# Mutations at a nanobody interface with translation initiation factor 1A

The starting nanobody covered a surface of translation initiation factor 1A, from the TACK group of archaea, formed mainly by β-strands and their adjoining loops. Exposed aliphatic side chains there lay among lysines and an arginine. All structures and binding outcomes below were computed, and none was measured.

Target sequence: MSKNEEGSSRELVLPGEGQLVGVVAQLLGFNRVKVKCADGKTRICRIPGKMIKKIWLREGDLVLVAPWDFQSDQKGDIIWRYDRNEIKILKSKGLLGVLA

Starting nanobody: EVQLVESGGGVVQPGGSLRLSCAASGSISNVSVMAWYRQAPGKQRELVALILDDGAINSADSVKGRFTISRVNAKDTVYLQMNSLRPEDTALYYCYMFESVGRSSYDYWGQGTLVTVSS

Predicted complex (target, then binder):
């Protein structure tokens, strides 16, 4: 993993309180994304400005969604994109919900 | 149940204008995305423009500056004003709307309206 031991280039980000996993259903442009979430709801999500340079999405990617306080069933922020190994860990922890 | 009905297509000369309209035939609660797609013969369907319920708009590069999308939320209606039309804009134009209510989500597609730009 690391060259010096000092660090990992990437820690696994698990859903915090109120957060959930989702799958990218459609890229809508302007950093807007339609996401089918683990709770069965489909949200129109945005990629916050601070995350735009850190994540690059394709349809089918698994992402971490933070629903907004307003319209939480319909809207959210995408705050992480998972890779294949991380998806396996999420599945083993039961975090995929209806997505599994 | 709910069907999208497009209108406004037709035959026009290059440089001309058309205005497409699309309305839902029934009630839709919360339409978060309205869009226009098009498909030319032998090509894949492509997004032309979309408009979100917060007013955000995205358009394909090939139509920027020439096409303007707008919506009237109270009527579940979306419009596409097409100016400076070119032969390559010839296609079947489809209306699209998306809503999410609770755990259900609905994708609505129109049957399309033909736009032909010929000299």
């Amino acid at each position: 993993m690391s060259k010096n031991e000092e660090g990992s280039s990437r820690e696994l980000v698990l859903p915090g309180e109120g957060q959930l996993v989702g799958v990218v259903a459609q890229l809508l442009g302007f950093n807007r994304v339609k996401v089918k979430c683990a709770d069965g709801k489909t949200r129109i999500c945005r990629i916050p400005g601070k995350m735009i340079k850190k994540i690059w999405l394709r349809e089918g990617d698994l992402v971490l969604v933070a629903p907004w306080d307003f319209q939480s069933d319909q809207k959210g922020d995408i705050i992480w994109r998972y890779d294949r190994n991380e998806i396996k860990i999420l599945k083993s922890k039961g975090l995929l919900g209806v997505l599994a | 149940e709910v069907q999208l009905v497009e209108s406004g297509g037709g035959v026009v000369q290059p440089g001309g204008s058309l205005r497409l309209s699309c309305a839902a035939s029934g009630s839709i609660s919360n339409v978060s995305v309205m869009a226009w797609y098009r498909q030319a013969p032998g090509k894949q369907r492509e997004l032309v423009a979309l408009i979100l319920d917060d007013g955000a708009i995205n358009s394909a590069d090939s139509v920027k500056g020439r096409f303007t999308i707008s919506r009237v939320n109270a009527k579940d209606t979306v419009y596409l004003q097409m100016n400076s039309l070119r032969p390559e804009d010839t296609a079947l134009y489809y209306c699209y709307m998306f809503e999410s209510v609770g755990r259900s989500s609905y994708d609505y597609w129109g049957q399309g309206t033909l736009v032909t730009v010929s000299s």

Residues are numbered sequentially along each chain, not by an antibody scheme. Initially, the binder's CDR1 lay against target I44, CDR2 met target L28, R32 and K75, and CDR3 reached target K34, D39, T42 and I44. Each candidate was made from and compared with the reference, the best design up to that point. All mutations were in the binder.

## L52R, Y96W and R103E

Binder L52 packed on target R32, Y96 hydrogen-bonded to target K34, and R103 to the backbone of target D39. With L52R, Y96W and R103E, the binder was predicted to underperform the reference. No reliable pose emerged. Placing arginine beside arginine and glutamate near aspartate may have introduced repulsion.

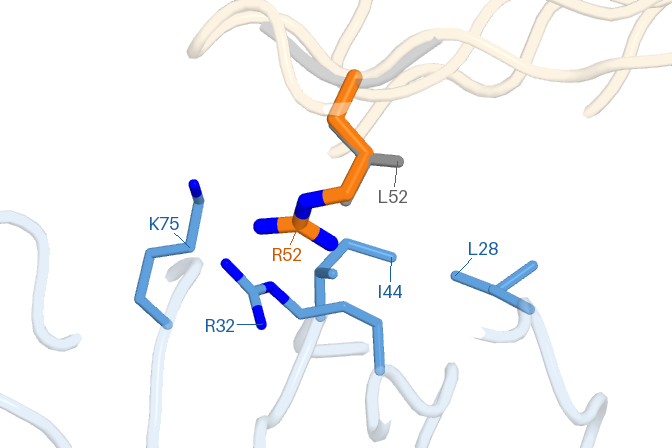
L52R overlaid on the reference pose near target L28, R32, I44 and K75, with the old side chain gray, the new one orange and target residues blue. Here and below, any dashes link polar atoms that lie close in one sampled model; a bond that most other predictions lack is treated as absent in the text.

## L50P, D53E and F98T

In CDR2, L50 rested on target L28 and D53 formed a salt bridge with target K75, while CDR3's F98 covered target K34, T42 and I44. The binding prediction favored the reference over L50P, D53E and F98T. The complex was uncertain, perhaps because proline disturbed the binder's strand or threonine covered too little surface.

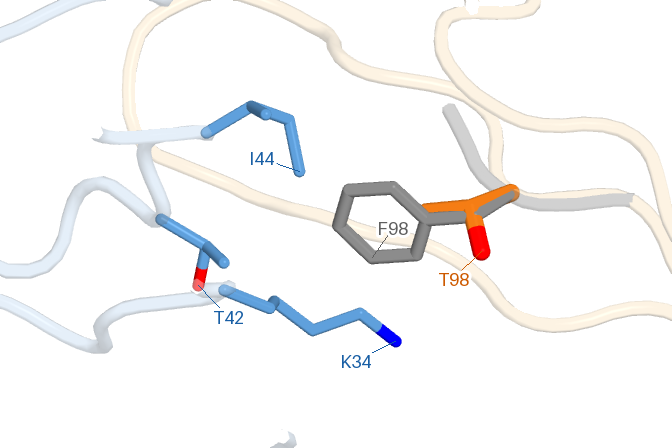
F98T overlaid on the reference pose, with target K34, T42 and I44.

## L52Q and F98L

These mutations replaced the leucine against target R32 and the ring over target K34, T42 and I44. Their expected effect on affinity was detrimental, and the binder could not be placed confidently. Leucine remains hydrophobic but may not substitute for a flat ring, although the polar glutamine could also have been responsible.

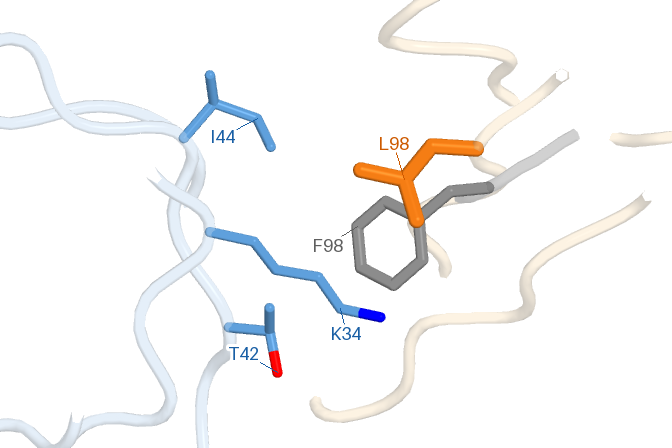
F98L beside target K34, T42 and I44.

## S32G and G102M

Binder S32 only grazed target I44, as G102 did target K41. Introduced together, S32G and G102M were predicted to loosen binding. No dependable pose resulted, and such marginal contacts did not explain the decline.

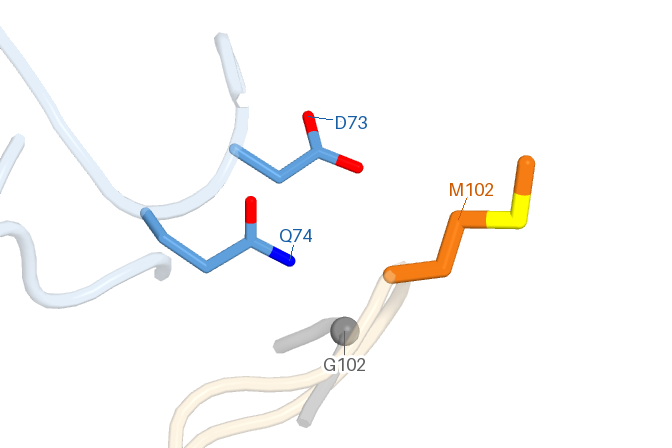
G102M with target D73 and Q74.

## L50R and F98N

This candidate put polar residues where L50 met target L28 and F98 met target K34, T42 and I44. Modelled binding seemed weaker than for the reference. The placement was unresolved, plausibly because neither replacement suited the nonpolar surface beneath it.

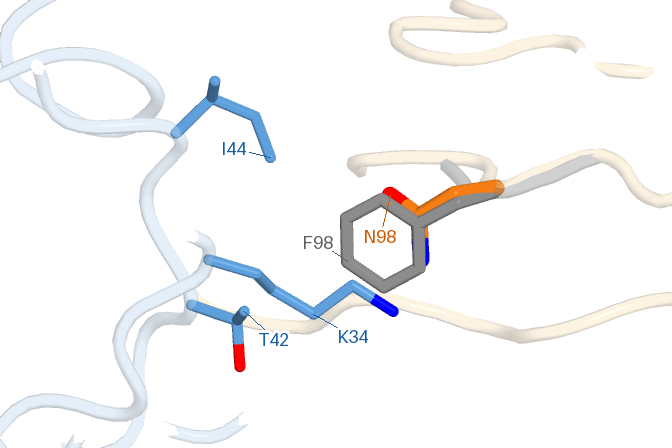
F98N overlaid on the reference pose near target K34, T42 and I44.

## D53S and R103Y

Binder D53 paired with target K75, and R103 bonded to the backbone of target D39. The candidate carrying D53S and R103Y was predicted to fall short of the reference and had no convincing pose. Serine may have been too short to reach the lysine, and tyrosine a poor substitute for arginine's flexible hydrogen-bond donor.

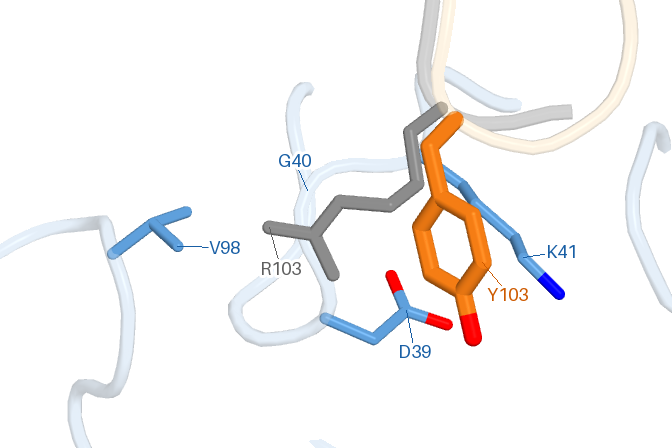
R103Y with target D39, G40, K41 and V98.

## S32L, L52V and S105T

Binder S32 and S105 made only glancing contact with target I44 and T42, respectively, and L52 lay on target R32. In computed binding, the advantage went to S32L, L52V and S105T, and this candidate became the reference. L32 now packed on target I44 and Q74, T105 packed on target T42, and V52 retained the contact with target R32. Fuller packing probably helped, though no mutation could be credited individually.

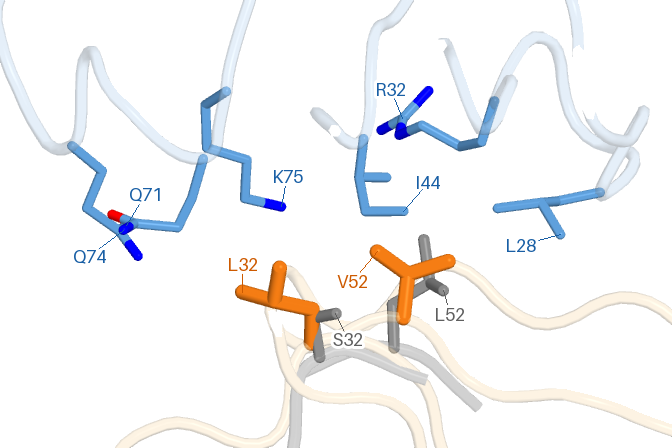
L52V and S32L among target L28, R32, I44, Q74 and K75.

## V52Y and R103N

Binder V52 sat against target R32, while R103 bonded to the backbone of target D39 and lay over G40. The expected effect of V52Y and R103N on affinity was strongly detrimental. The pose was indeterminate. Tyrosine may have crowded its site, and asparagine may have lacked arginine's reach.

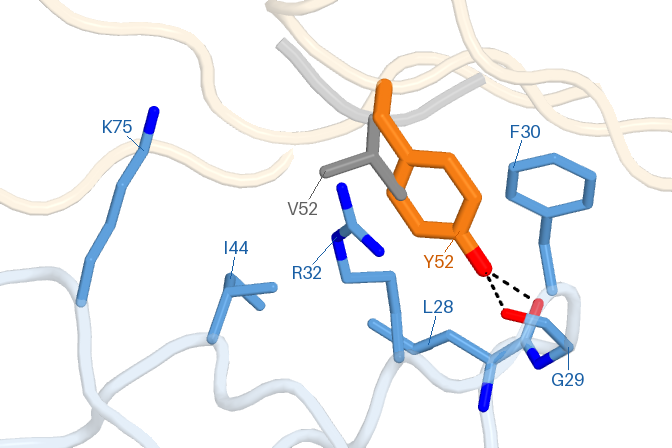
V52Y with target L28, F30, R32 and K75.

## L50I and N58I

Both L50 and N58 of the binder packed on target L28, with N58 also bonding to its backbone and touching target G29. Together, L50I and N58I were predicted to loosen binding greatly, and no reliable complex was obtained. Isoleucine's side chain cannot supply that hydrogen bond, and its branching may have fitted position 50 poorly.

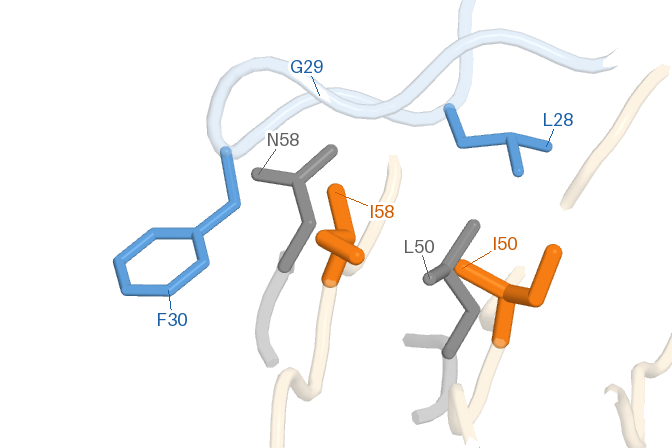
N58I and L50I beside target L28, G29 and F30.

## D53Q and S104N

Binder D53 held its salt bridge to target K75, whereas S104 had no persistent target contact. Predicted binding was stronger with D53Q and S104N, and both were carried into the reference. Q53 hydrogen-bonded to target Q71 and K75, N104 still lacked steady contact, and V52 no longer packed on target R32. The longer amide's reach was a plausible explanation, although it was not tested alone.

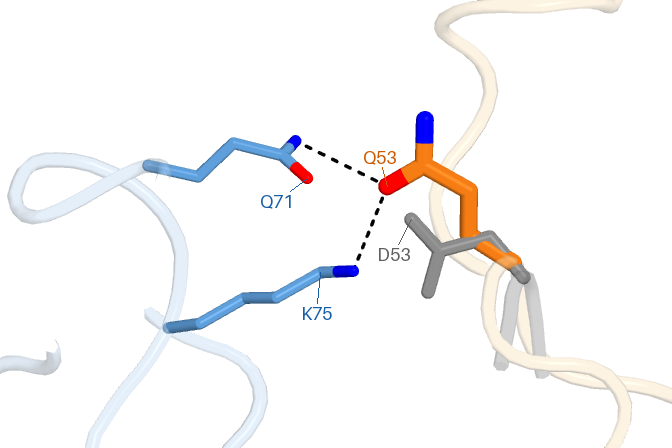
D53Q with target Q71 and K75.

## S100Y and T105R

In CDR3, S100 hydrogen-bonded to the backbone of target T42 and, through its own backbone, to target Q74, while T105 packed on target T42. With S100Y and T105R, the binder was predicted to underperform the reference by a wide margin. No confident placement was found, suggesting that these close contacts left little room for large side chains.

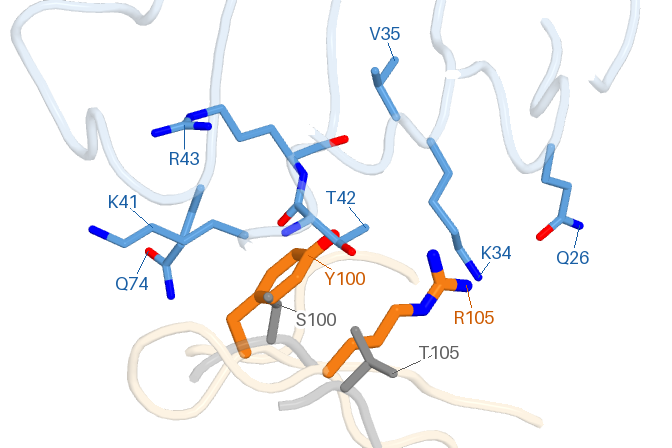
S100Y and T105R overlaid on the reference pose near target K34, K41, T42 and Q74.

## L32W, Y96N and G102S

Binder L32 packed on target I44 and Q74, Y96 bonded to target K34, and G102 brushed target K41. The binding calculation heavily favored the reference over L32W, Y96N and G102S, leaving the candidate's pose in doubt. Tryptophan may have been too bulky, or asparagine too short to reach the lysine.

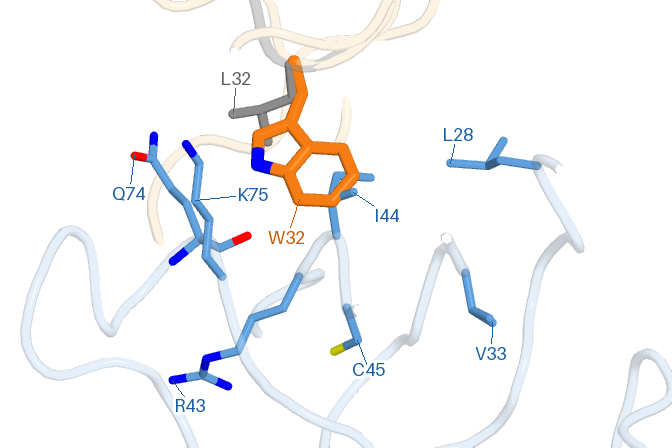
L32W overlaid on the reference pose near target I44, Q74 and K75.

## L50F, Q53N and I57V

In CDR2, L50 contacted target L28, Q53 bonded to target Q71 and K75, and I57 skimmed target F30. The modelled effect of L50F, Q53N and I57V on affinity was severely detrimental. There was no trustworthy pose. Shortening the amide or enlarging the leucine could each have spoiled the fit.

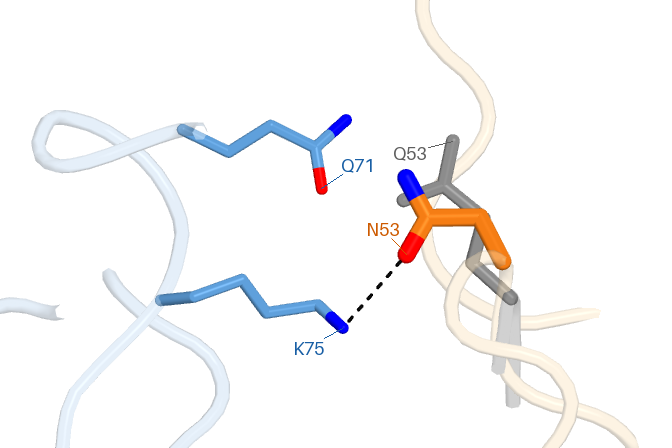
Q53N with target Q71 and K75.

## I57L and N58F

Binder I57 lightly touched target F30, and N58 bonded to the backbone of target L28 while packing on G29 and F30. Introducing I57L and N58F was predicted to weaken binding sharply. L57 made no steady contact and F58 merely grazed target F30, so the ring apparently gained little in exchange for the lost hydrogen bond and packing.

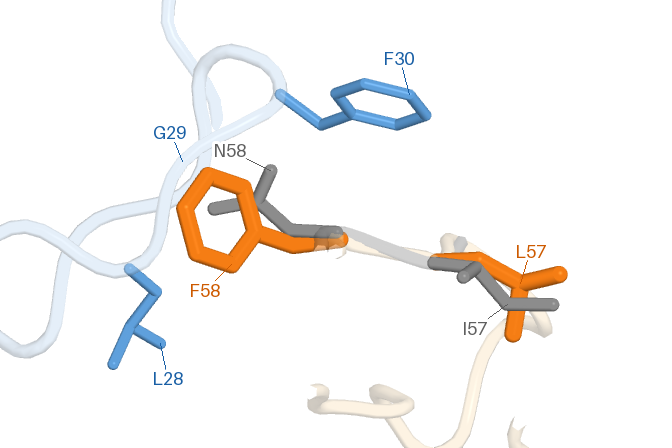
N58F and I57L beside target L28, G29 and F30.

## Q53D and S100D

Binder Q53 bonded to target Q71 and K75, and S100 to target T42 and Q74. Computed binding for Q53D and S100D seemed far weaker than for the reference. D53 regained its salt bridge with target K75 and bonded to Q71, but D100 only packed on target Q74. Binder R103 lost target D39 and G40, and framework Y37 lost its hydrogen bond to target Q26. Aspartate, unable to donate serine's hydrogen bond, may have displaced CDR3.

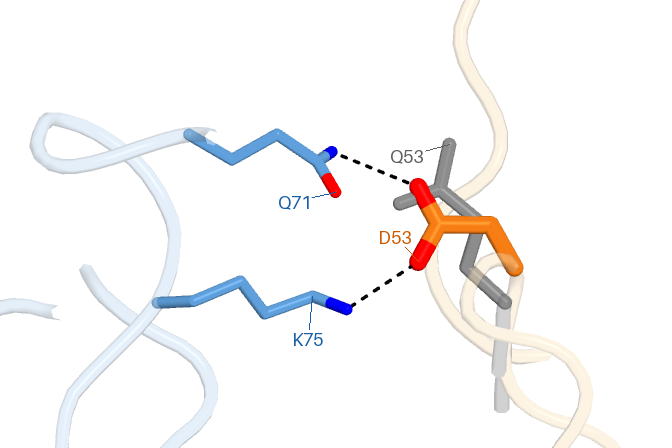
Q53D with target Q71 and K75.

## V33A and Y96F

Binder V33 packed on target I44, and Y96 hydrogen-bonded to target K34. The candidate with V33A and Y96F was predicted to perform far below the reference and lacked a secure pose. Removing valine's methyl groups, tyrosine's hydroxyl or both probably cost useful contacts.

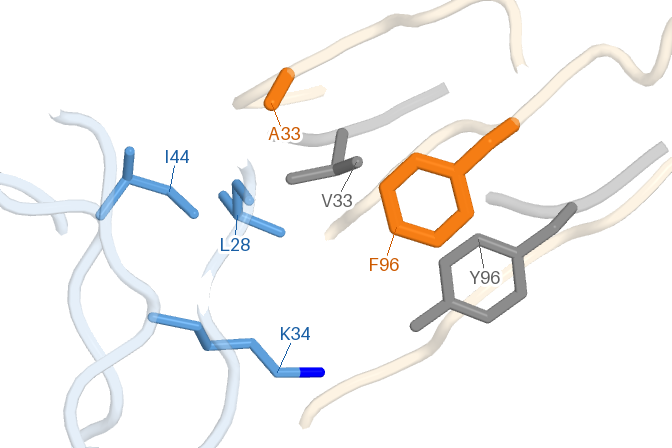
V33A and Y96F with target L28, K34 and I44.

## N58Y and R103S

Binder N58 and R103 bonded to the target backbone at L28 and D39, respectively. In predicted binding, the reference held a large advantage over N58Y and R103S. The arrangement was uncertain. Both replacements carry hydroxyls, but their lengths probably did not suit the original bonds.

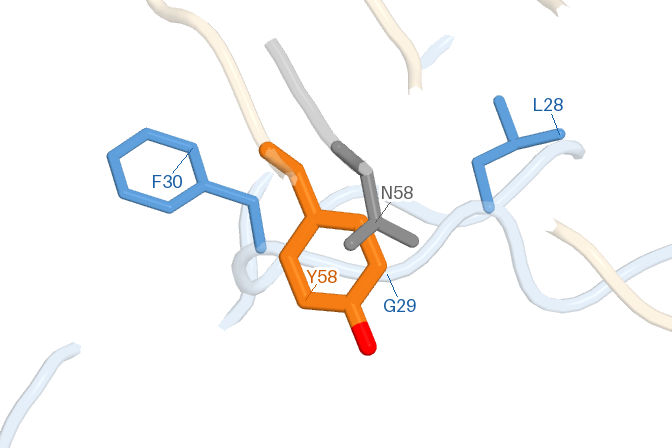
N58Y beside target L28, G29 and F30.

## L32S, Q53D and A56P

Binder L32 lay on target I44 and Q74, Q53 bonded to target Q71 and K75, and A56 grazed target R32. The expected effect of L32S, Q53D and A56P on affinity was unfavorable. S32 only brushed target I44, D53 packed and paired with target K75, and P56 stayed marginal.

Binder L47 and L50 gained target F30, and V52 regained target R32. However, binder Y37, L50 and D54 lost their interactions with target Q26, L28 and R32, respectively. The decline was consistent with the two reverted residues having been useful, although proline confounded the comparison.

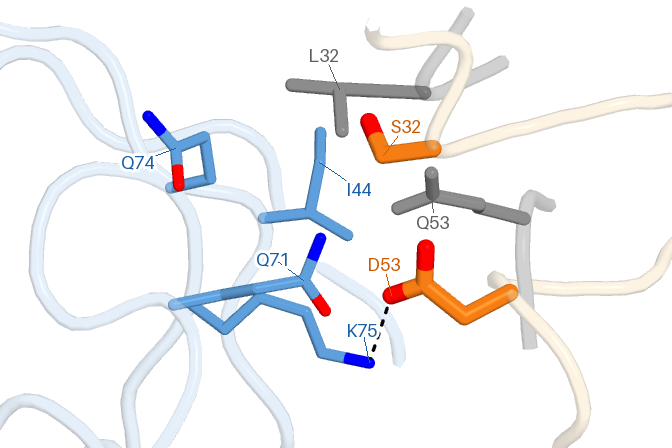
Q53D and L32S with target I44, Q71, Q74 and K75.

## V52P

In the reference, binder V52 made only faint contact with target L28 and R32. On its own, V52P was predicted to tighten binding, and it was retained. P52 packed on target R32, binder L47 and L50 gained target F30, and D54 gained target W68. Binder Y37 lost its bond to target Q26, and N58 its packing on target G29. The compact, rigid ring may have settled CDR2 into a better fit.

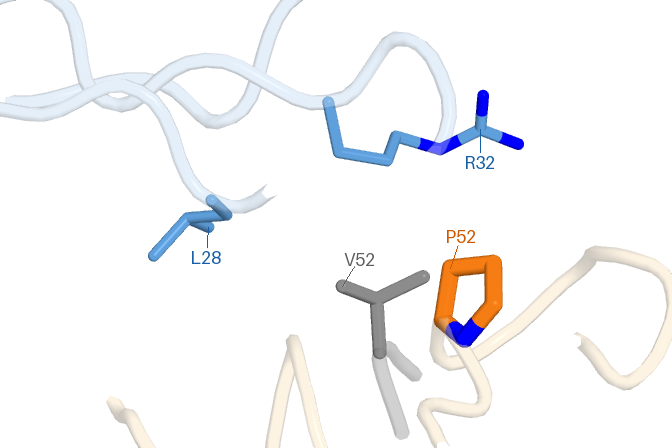
V52P with target L28 and R32.

## The resulting design and the target's preferences

The best design carried S32L, L52P, D53Q, S104N and S105T. Its interface was modelled confidently, and its predicted binding far exceeded that of the start.

Final sequence: EVQLVESGGGVVQPGGSLRLSCAASGSISNVLVMAWYRQAPGKQRELVALIPQDGAINSADSVKGRFTISRVNAKDTVYLQMNSLRPEDTALYYCYMFESVGRNTYDYWGQGTLVTVSS

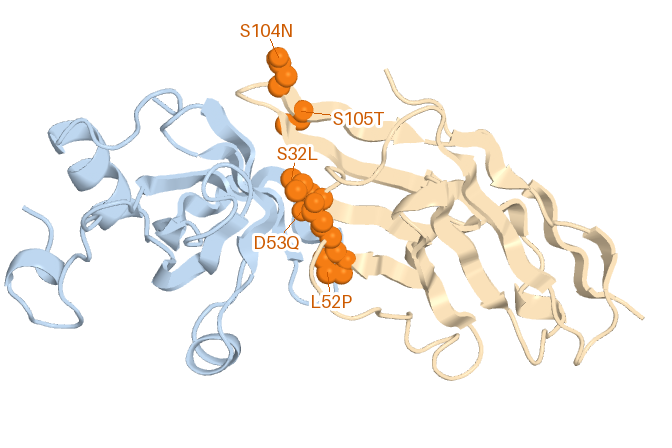
The final complex, with the target pale blue, the binder pale orange and side chains differing from the start as orange spheres.

The predictions favored nonpolar cover for the target's exposed strands: binder L32 and V33 on target I44, F98 across target K34, T42 and I44, and T105 on target T42. Binder L50 covered target L28 and, with L47 and N58, target F30. A compact residue at binder position 52, preferably proline, suited target R32.

Polar partners appeared to need the right reach. Binder Y96 and D107 engaged target K34, Q53 bonded to target Q71 and K75, and D54 ended in a salt bridge with target K75. Binder S100 and R103 bonded to the target backbone at T42 and D39.

The predictions argued against long or bulky residues at binder position 52, enlarging S100, shortening Q53, and replacing L50, N58, Y96, F98 or R103. Only V52P was tested alone, so the other preferences remained inferences from combined mutations.